Designing a nanobody against a secretion system C-terminal sorting domain

A sheet surface that mixes exposed hydrophobic side chains with lysines and arginines poses an awkward chemical problem: a binder must cover the nonpolar patches without burying the charges unpartnered. The target here, a secretion system C-terminal sorting domain-containing protein from the Bacteroidota/Chlorobiota group, presents such a surface.

Target sequence: MNFSLPEDGKVKVIIYDILGREVKRLINSEFRSAGRYTVEFNGAGLPSGVYFYKLVAGKFFQTKRMVLIK

Starting nanobody: QVQLQESGGGLVQAGGSLRLSCAASERLSSFVLMGWFRQAPGREREFLAQIIISDGSTYYAESVKDRTTISRDNAKNTVYLEMNNLNADDTGIYFCAAVREGGYDSDELYDYWGQGTQVTVSS

Folding the sequences together gives this model.
């Protein structure tokens, strides 16, 4: 998963299952400089299927569907 | 701000059906997904159904999937919930919820919620 952070700030990346329950936090309110980032989604312990990720980075918010295939 | 307005609740007889509407203040194409939840007094909010706006894919909670349908009308910016064969356990407040592209600063998946509409099933 790739994203761009236009300004320095704290970043959260949260993974939800199809029921909307939080199943992982890939980044939990960690400070990052402005720049481009790649975040690895490690699906260990999660079944294959549909998930959603939510990115919160300063004023930037993004939620997208993703499919985990194992 | 996104606003969601549920309607269609009320008193329903056991064995009957409910048909709820959720009108959004924006075009549905601005959302990633929309869903329906319910909450009985003293219980946790329960997921019922969701629809992914981009392709119309649907998902239902296992407990209700055999009698529940979620659908949408893009021209009216509205999502619907139909549930058949109601019983007393279906009594509660039914909420529409949405996930908007661009989002909201929260730890929950669903960013926006309606006020809820009461459904009461009489025996």
């Amino acid at each position: 998963m790739n994203f761009s952070l236009p300004e320095d700030g704290k970043v959260k990346v949260i993974i939800y299952d199809i029921l909307g329950r939080e199943v992982k936090r890939l980044i939990n309110s960690e400070f990052r400089s402005a720049g481009r980032y790649t975040v690895e989604f490690n699906g260990a312990g999660l079944p294959s299927g549909v998930y959603f990720y939510k990115l919160v980075a300063g004023k930037f918010f993004q939620t997208k569907r993703m499919v985990l295939i194992k | 701000q996104v606003q969601l307005q549920e309607s269609g609740g009320g008193l329903v007889q056991a064995g009957g059906s409910l048909r709820l509407s959720c009108a959004a203040s924006e075009r549905l194409s601005s959302f990633v997904l929309m869903g329906w939840f319910r909450q009985a007094p003293g219980r946790e909010r329960e997921f019922l159904a969701q629809i992914i706006i981009s392709d119309g894919s649907t998902y239902y909670a296992e407990s209700v999937k055999d009698r529940t349908t979620i659908s949408r009308d893009n021209a009216k910016n509205t999502v619907y919930l139909e549930m058949n064969n109601l019983n007393a356990d279906d009594t509660g407040i039914y909420f529409c919820a949405a996930v908007r592209e661009g989002g909201y600063d929260s730890d929950e998946l669903y960013d926006y919620w309606g006020q809820g509409t009461q459904v009461t099933v009489s025996s």

Nothing here is measured in the laboratory; every structure and every effect is computed by a predictive model. Residues are numbered sequentially along each chain, without an antibody scheme. Each variant is built on and compared with the best design so far, called the reference, and mutations always belong to the binder.

The first variant combines L33F in CDR1 with D107Y and E108Q in CDR3. L33 rests on target F52, and E108 forms a backbone hydrogen bond with target K54. D107 pairs with the target's K12 and R25 and also contacts I14 and Y16. By the model, this variant is less likely to bind. Lost salt bridges may contribute, but no reliable pose emerges to test the idea.

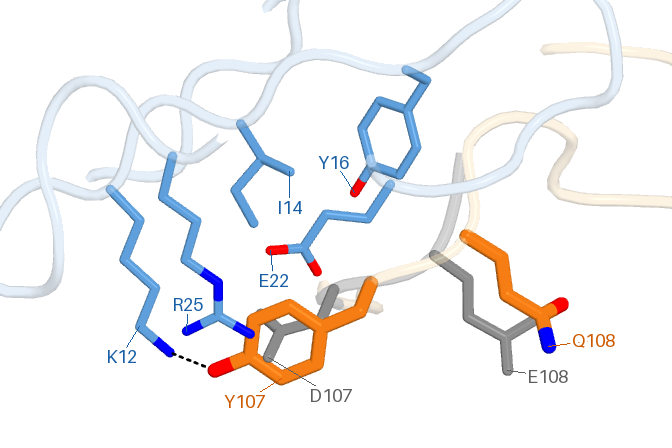
D107Y and E108Q near target K12, Y16 and R25, with old side chains gray, new ones orange and target residues blue. Here and below, any dashes link polar atoms that lie close in one sampled model; the text counts only contacts that most of the models share.

S106P and L109M alter a serine hydrogen-bonded to target K54 and a leucine lying against target Y16, G20 and F52. Predicted binding becomes far less likely, and the model cannot place the binder with confidence. Proline lacks a backbone NH and may disrupt the loop's hydrogen bonding.

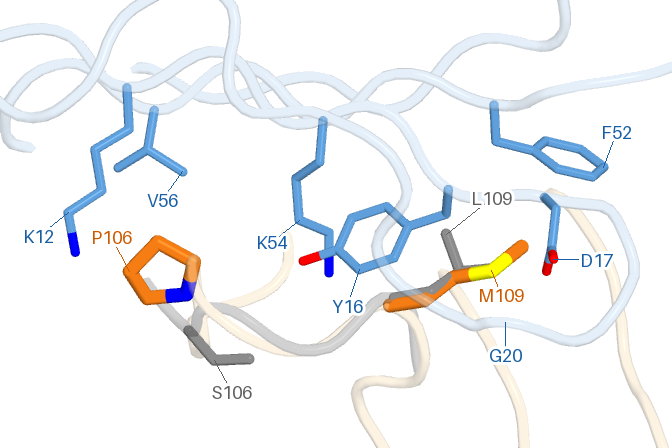
S106P and L109M near target Y16, F52 and K54.

I52G removes a CDR2 side chain resting on target R65, while G102T enlarges a CDR3 residue that grazes target F61. The model finds the pair less likely to bind. The pose is uncertain, though moving a glycine from one loop to another could disturb both.

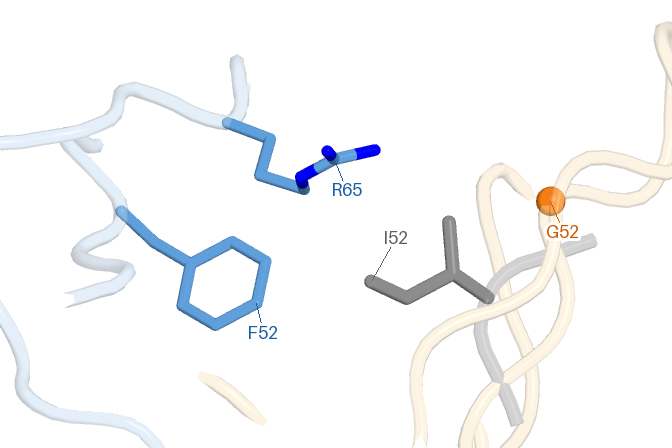
I52G beside target F52 and R65.

Y59R replaces a CDR2 tyrosine on target I18, accompanied by D107E at the salt bridges and L109Y at the contact with target Y16 and F52. Binding is much less likely, by the model. No dependable complex results, so the cause remains open.

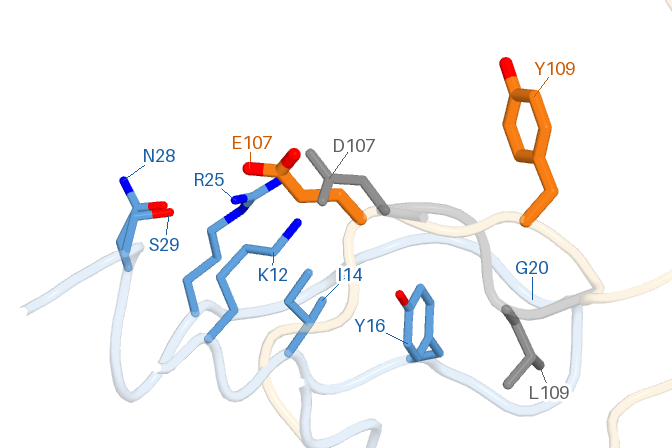
D107E and L109Y, laid onto the reference pose, near target K12, Y16 and R25.

G102L, Y104W and L109E change CDR3 residues that respectively brush target F61, bond through the backbone to K54 and cover F52. This combination is also predicted to be far less likely to bind. Burying a carboxylate against aromatic rings could be costly, but there is no credible pose to examine.

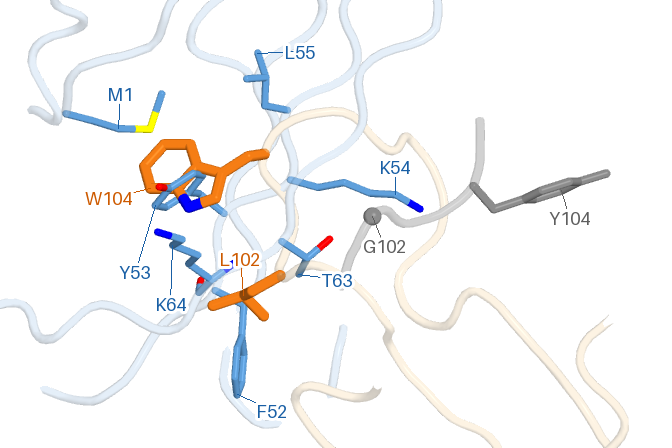
G102L and Y104W, laid onto the reference pose, near target F52, K54 and T63.

Q50L, I52D and S57W all lie in CDR2, where Q50 hydrogen-bonds to the backbone of target I18, I52 leans on R65 and S57 only skims it. The model rates this variant more likely to bind, and it becomes the reference. L50 now meets target I18 and F52, D52 forms a salt bridge with R65, and W57 covers V50 and R65. Together they plausibly suit an arginine on a nonpolar patch, supplying both countercharge and cover.

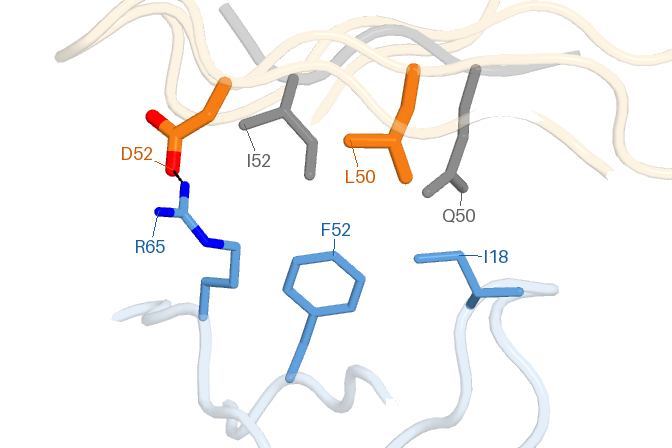
Q50L and I52D beside target I18, F52 and R65.

D55L removes the other CDR2 salt bridge to target R65, and G103D adds an acid where glycine grazes F61. The result is less likely to bind, by the model. L55 finds no stable partner, and D52 also loses its salt bridge. Leaving R65 unpaired probably outweighs D103's faint contacts.

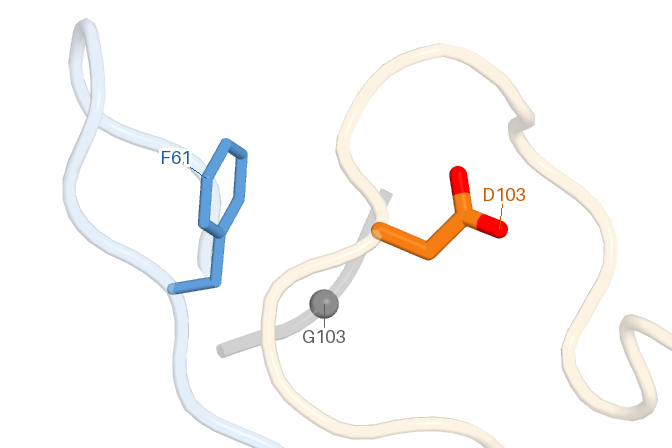
G103D near target F61.

D52S and D105A each remove an acid, the first paired with target R65, the second paired with K12 and resting on V56 and F61. Modelled binding is less likely. Both smaller side chains hardly reach the target, suggesting a cost from losing charge pairing and packing together.

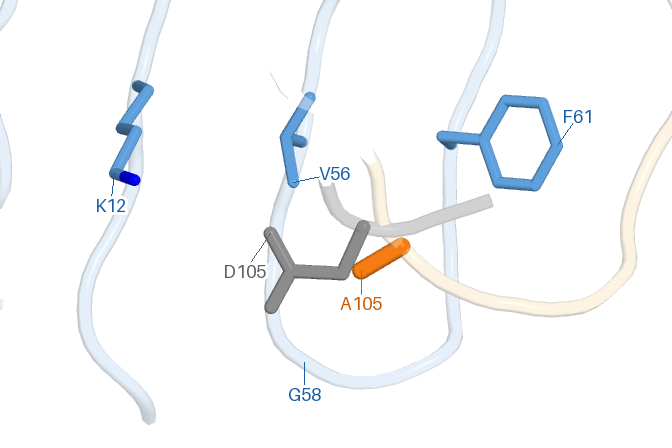
D105A near target K12, V56 and F61.

L33K, V99Y and G102S change residues at target F52, T63 and the edge of F61. The model again judges binding less likely. Y99 reaches target K54 as well as T63, but K33, though still on F52, brings its positive charge close to R65. Repulsion is a reasonable explanation.

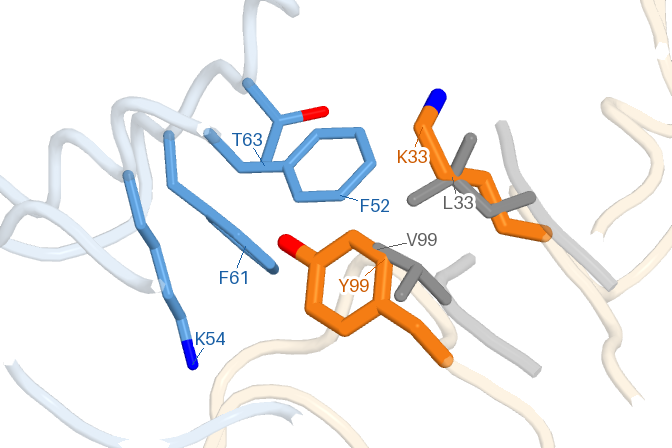
L33K and V99Y near target F52, K54 and T63.

D107Y returns with L109S, changing the partner of target K12 and R25 and the leucine over Y16, G20 and F52. The variant is about as likely to bind, by the model, and is set aside. Y107 forfeits both salt bridges, while S109 keeps the leucine's neighbours and adds a backbone bond to target K54. Binder Y110 also settles onto F52, which may compensate. Those salt bridges thus appear dispensable in this setting.

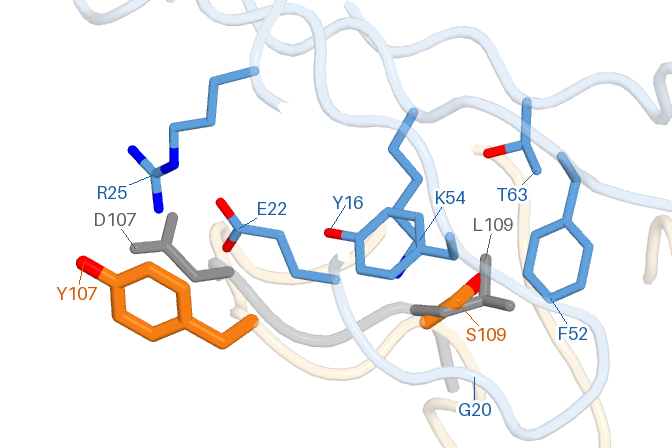
D107Y and L109S near target Y16, R25, F52 and K54.

D52S, at the salt bridge to target R65, is next paired with G103R, at the fringe of F61. The predicted likelihood of binding is essentially unchanged, and the reference stays. S52 and R103 make only glancing contacts. D55 may be enough to satisfy R65 here.

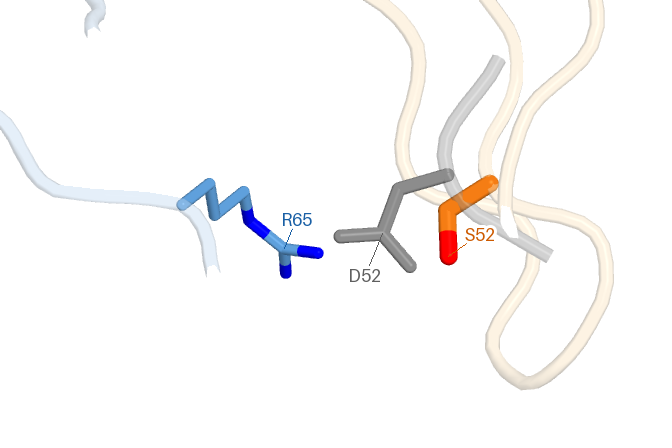
D52S beside target R65.

L33I reshapes the side chain on target F52, and G103E replaces the glycine near F61. By the model, binding is more likely, so both mutations are carried forward. I33 stays on F52 and E103 just reaches target K54, while binder Y59 and Y110 gain contacts with target V50 and L19. An acid may suit the basic surroundings, but these contacts do not clearly explain the gain.

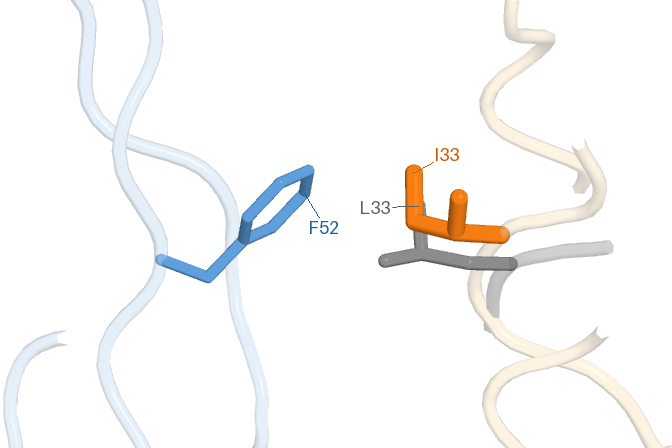
L33I against target F52.

D55E lengthens an acid paired with target R65, and Y59R replaces the ring now covering I18 and V50. The model makes this variant far less likely to bind. E55 scarcely reaches R65, and R59 keeps I18 but loses V50. A weakened charge pair and reduced nonpolar cover may both matter.

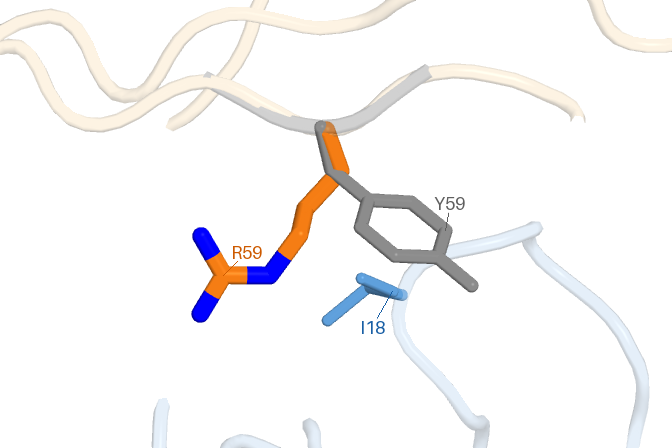
Y59R beside target I18, with the old binder laid onto the new pose.

I33F enlarges the residue on target F52, while E108V changes one whose backbone bonds to K54. This pair is more likely to bind, by the model, and forms the new reference. F33 spans target F52, K64 and R65, V108 preserves the backbone bond, and binder E101 gains contacts with target Q62 and T63. The ring probably fills space that isoleucine leaves open. Its presence in the first variant suggests that its value depends on the accompanying residues.

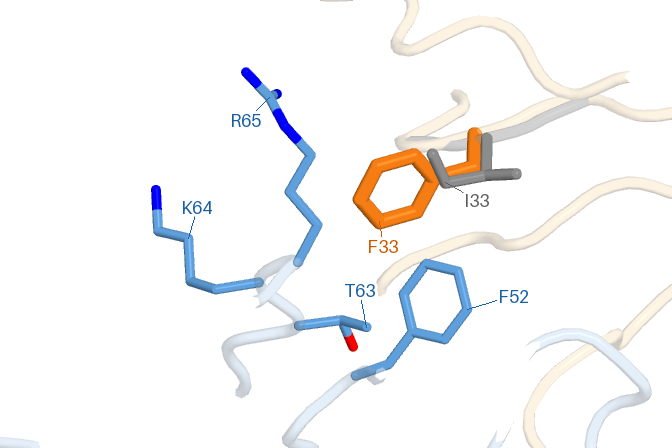
I33F against target F52, K64 and R65.

F33P replaces that ring, and D55E again extends the partner of target R65. Binding becomes much less likely in the prediction. E55 keeps the salt bridge this time, but P33 touches only F52, and E101 loses contacts along target F61 to T63. Lost packing or a distorted CDR1 is the likelier cause.

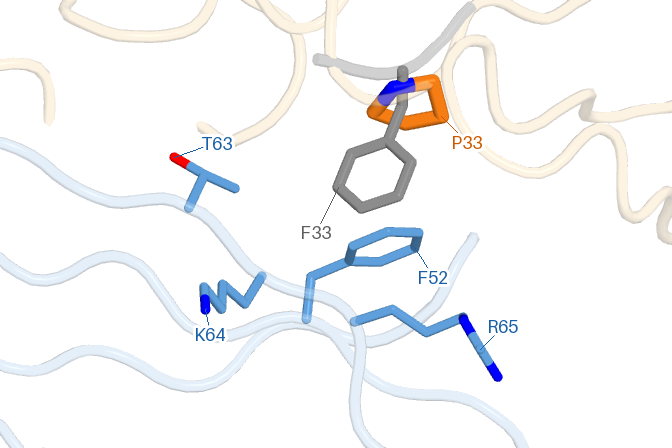
F33P near target F52, K64 and R65.

D52I, E101L and Y104L put aliphatic side chains in place of a partner of target R65, a glutamate bonded to the backbone of Q62 and T63, and a tyrosine now only skimming F61. By the model, the variant is far less likely to bind. I52 touches R65 without balancing its charge, L101 disengages, and L104 stays marginal. Since leucine cannot replace a carboxylate's hydrogen bonds, E101L is a plausible contributor.

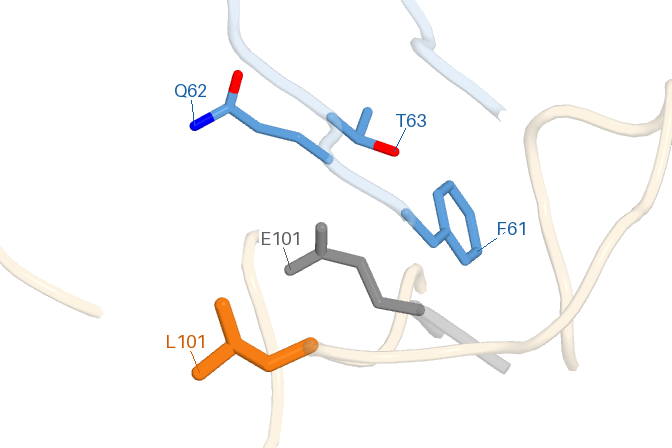
E101L near target F61, Q62 and T63.

D52T, S106L and D107P alter the salt bridge to target R65, a backbone bond to K54, and the pairing with K12 and R25. The modelled chance of binding falls sharply. T52 hydrogen-bonds to R65, but D55 loses its salt bridge, L106 makes no lasting contact, and P107 retains only the backbone bond to target Y16. Losing so many charge pairs at once may be too much to absorb.

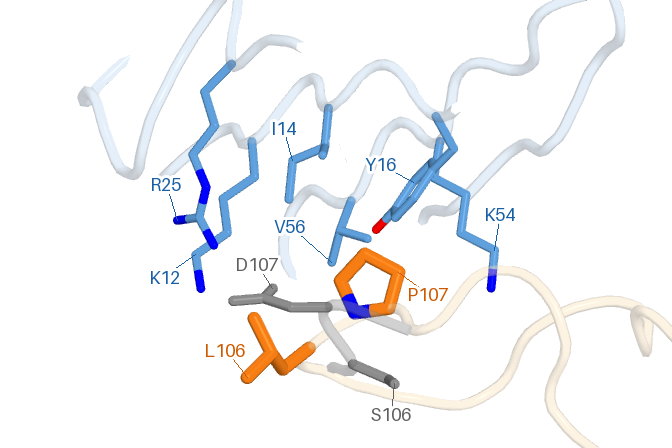
S106L and D107P near target K12, R25 and K54.

Y104A and S106A trim the tyrosine near target F61 and the serine backbone-bonded to K54. The model finds binding about equally likely, and neither mutation is retained. A104 remains peripheral, while A106 nestles against target K12 and V56 and bonds through its backbone to Y16. New backbone bonds from D105 and V108 may offset D105's lost salt bridge.

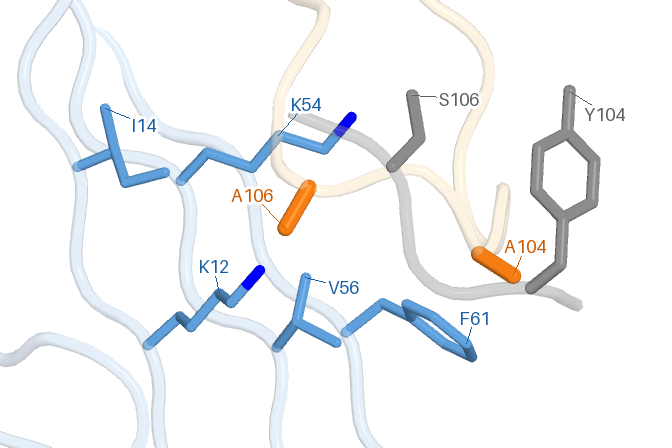
Y104A and S106A near target K12, K54, V56 and F61.

L28I changes a CDR1 residue with no stable target contact, while Y104A again removes the ring near F61. The variant is neither more nor less likely to bind, by the model, so the reference stands. Neither new residue engages the target, and D105 again loses its pairing with target K12. Both the ring and that salt bridge seem to contribute little.

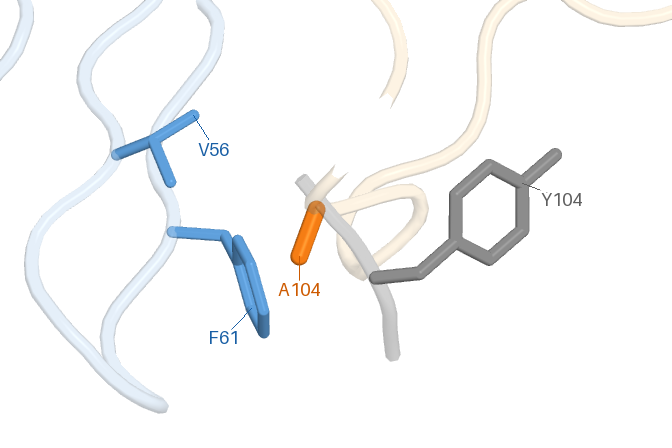
Y104A near target V56 and F61.

The best design carries L33F, Q50L, I52D, S57W, G103E and E108V. By the model it is far more likely to bind than the starting nanobody, although its predicted interface is only moderately confident.

Final nanobody: QVQLQESGGGLVQAGGSLRLSCAASERLSSFVFMGWFRQAPGREREFLALIDISDGWTYYAESVKDRTTISRDNAKNTVYLEMNNLNADDTGIYFCAAVREGEYDSDVLYDYWGQGTQVTVSS

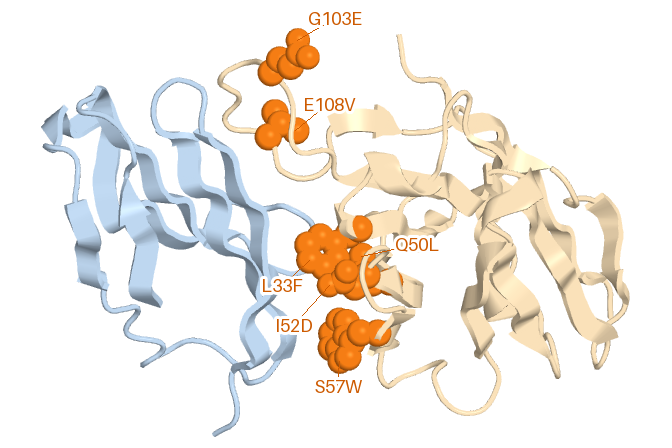
The final complex, with the target pale blue, the binder pale orange and side chains that differ from the start shown as orange spheres.

The predictions favor nonpolar cover for the target's I18, L19, V50 and F52, provided by binder F33, L50, W57, Y59, L109 and Y110, with framework F37 and F47. They favor acidic partners for target R65 at binder positions 52 and 55, although D52 can sometimes be spared. In CDR3, they favor a hydrogen-bond acceptor at 101 for the backbone of target Q62 and T63, a small residue at 106, and preserved backbone bonds to target Y16 and K54. D105 and D107 complement target K12 and R25, but each can lose its salt bridges in some settings, and position 104 needs no ring. Because every variant carries several mutations, these assignments remain inferences. The predictions argue against positive charge at 33 or 59, proline at 33, 106 or 107, and removing several acidic contacts at once.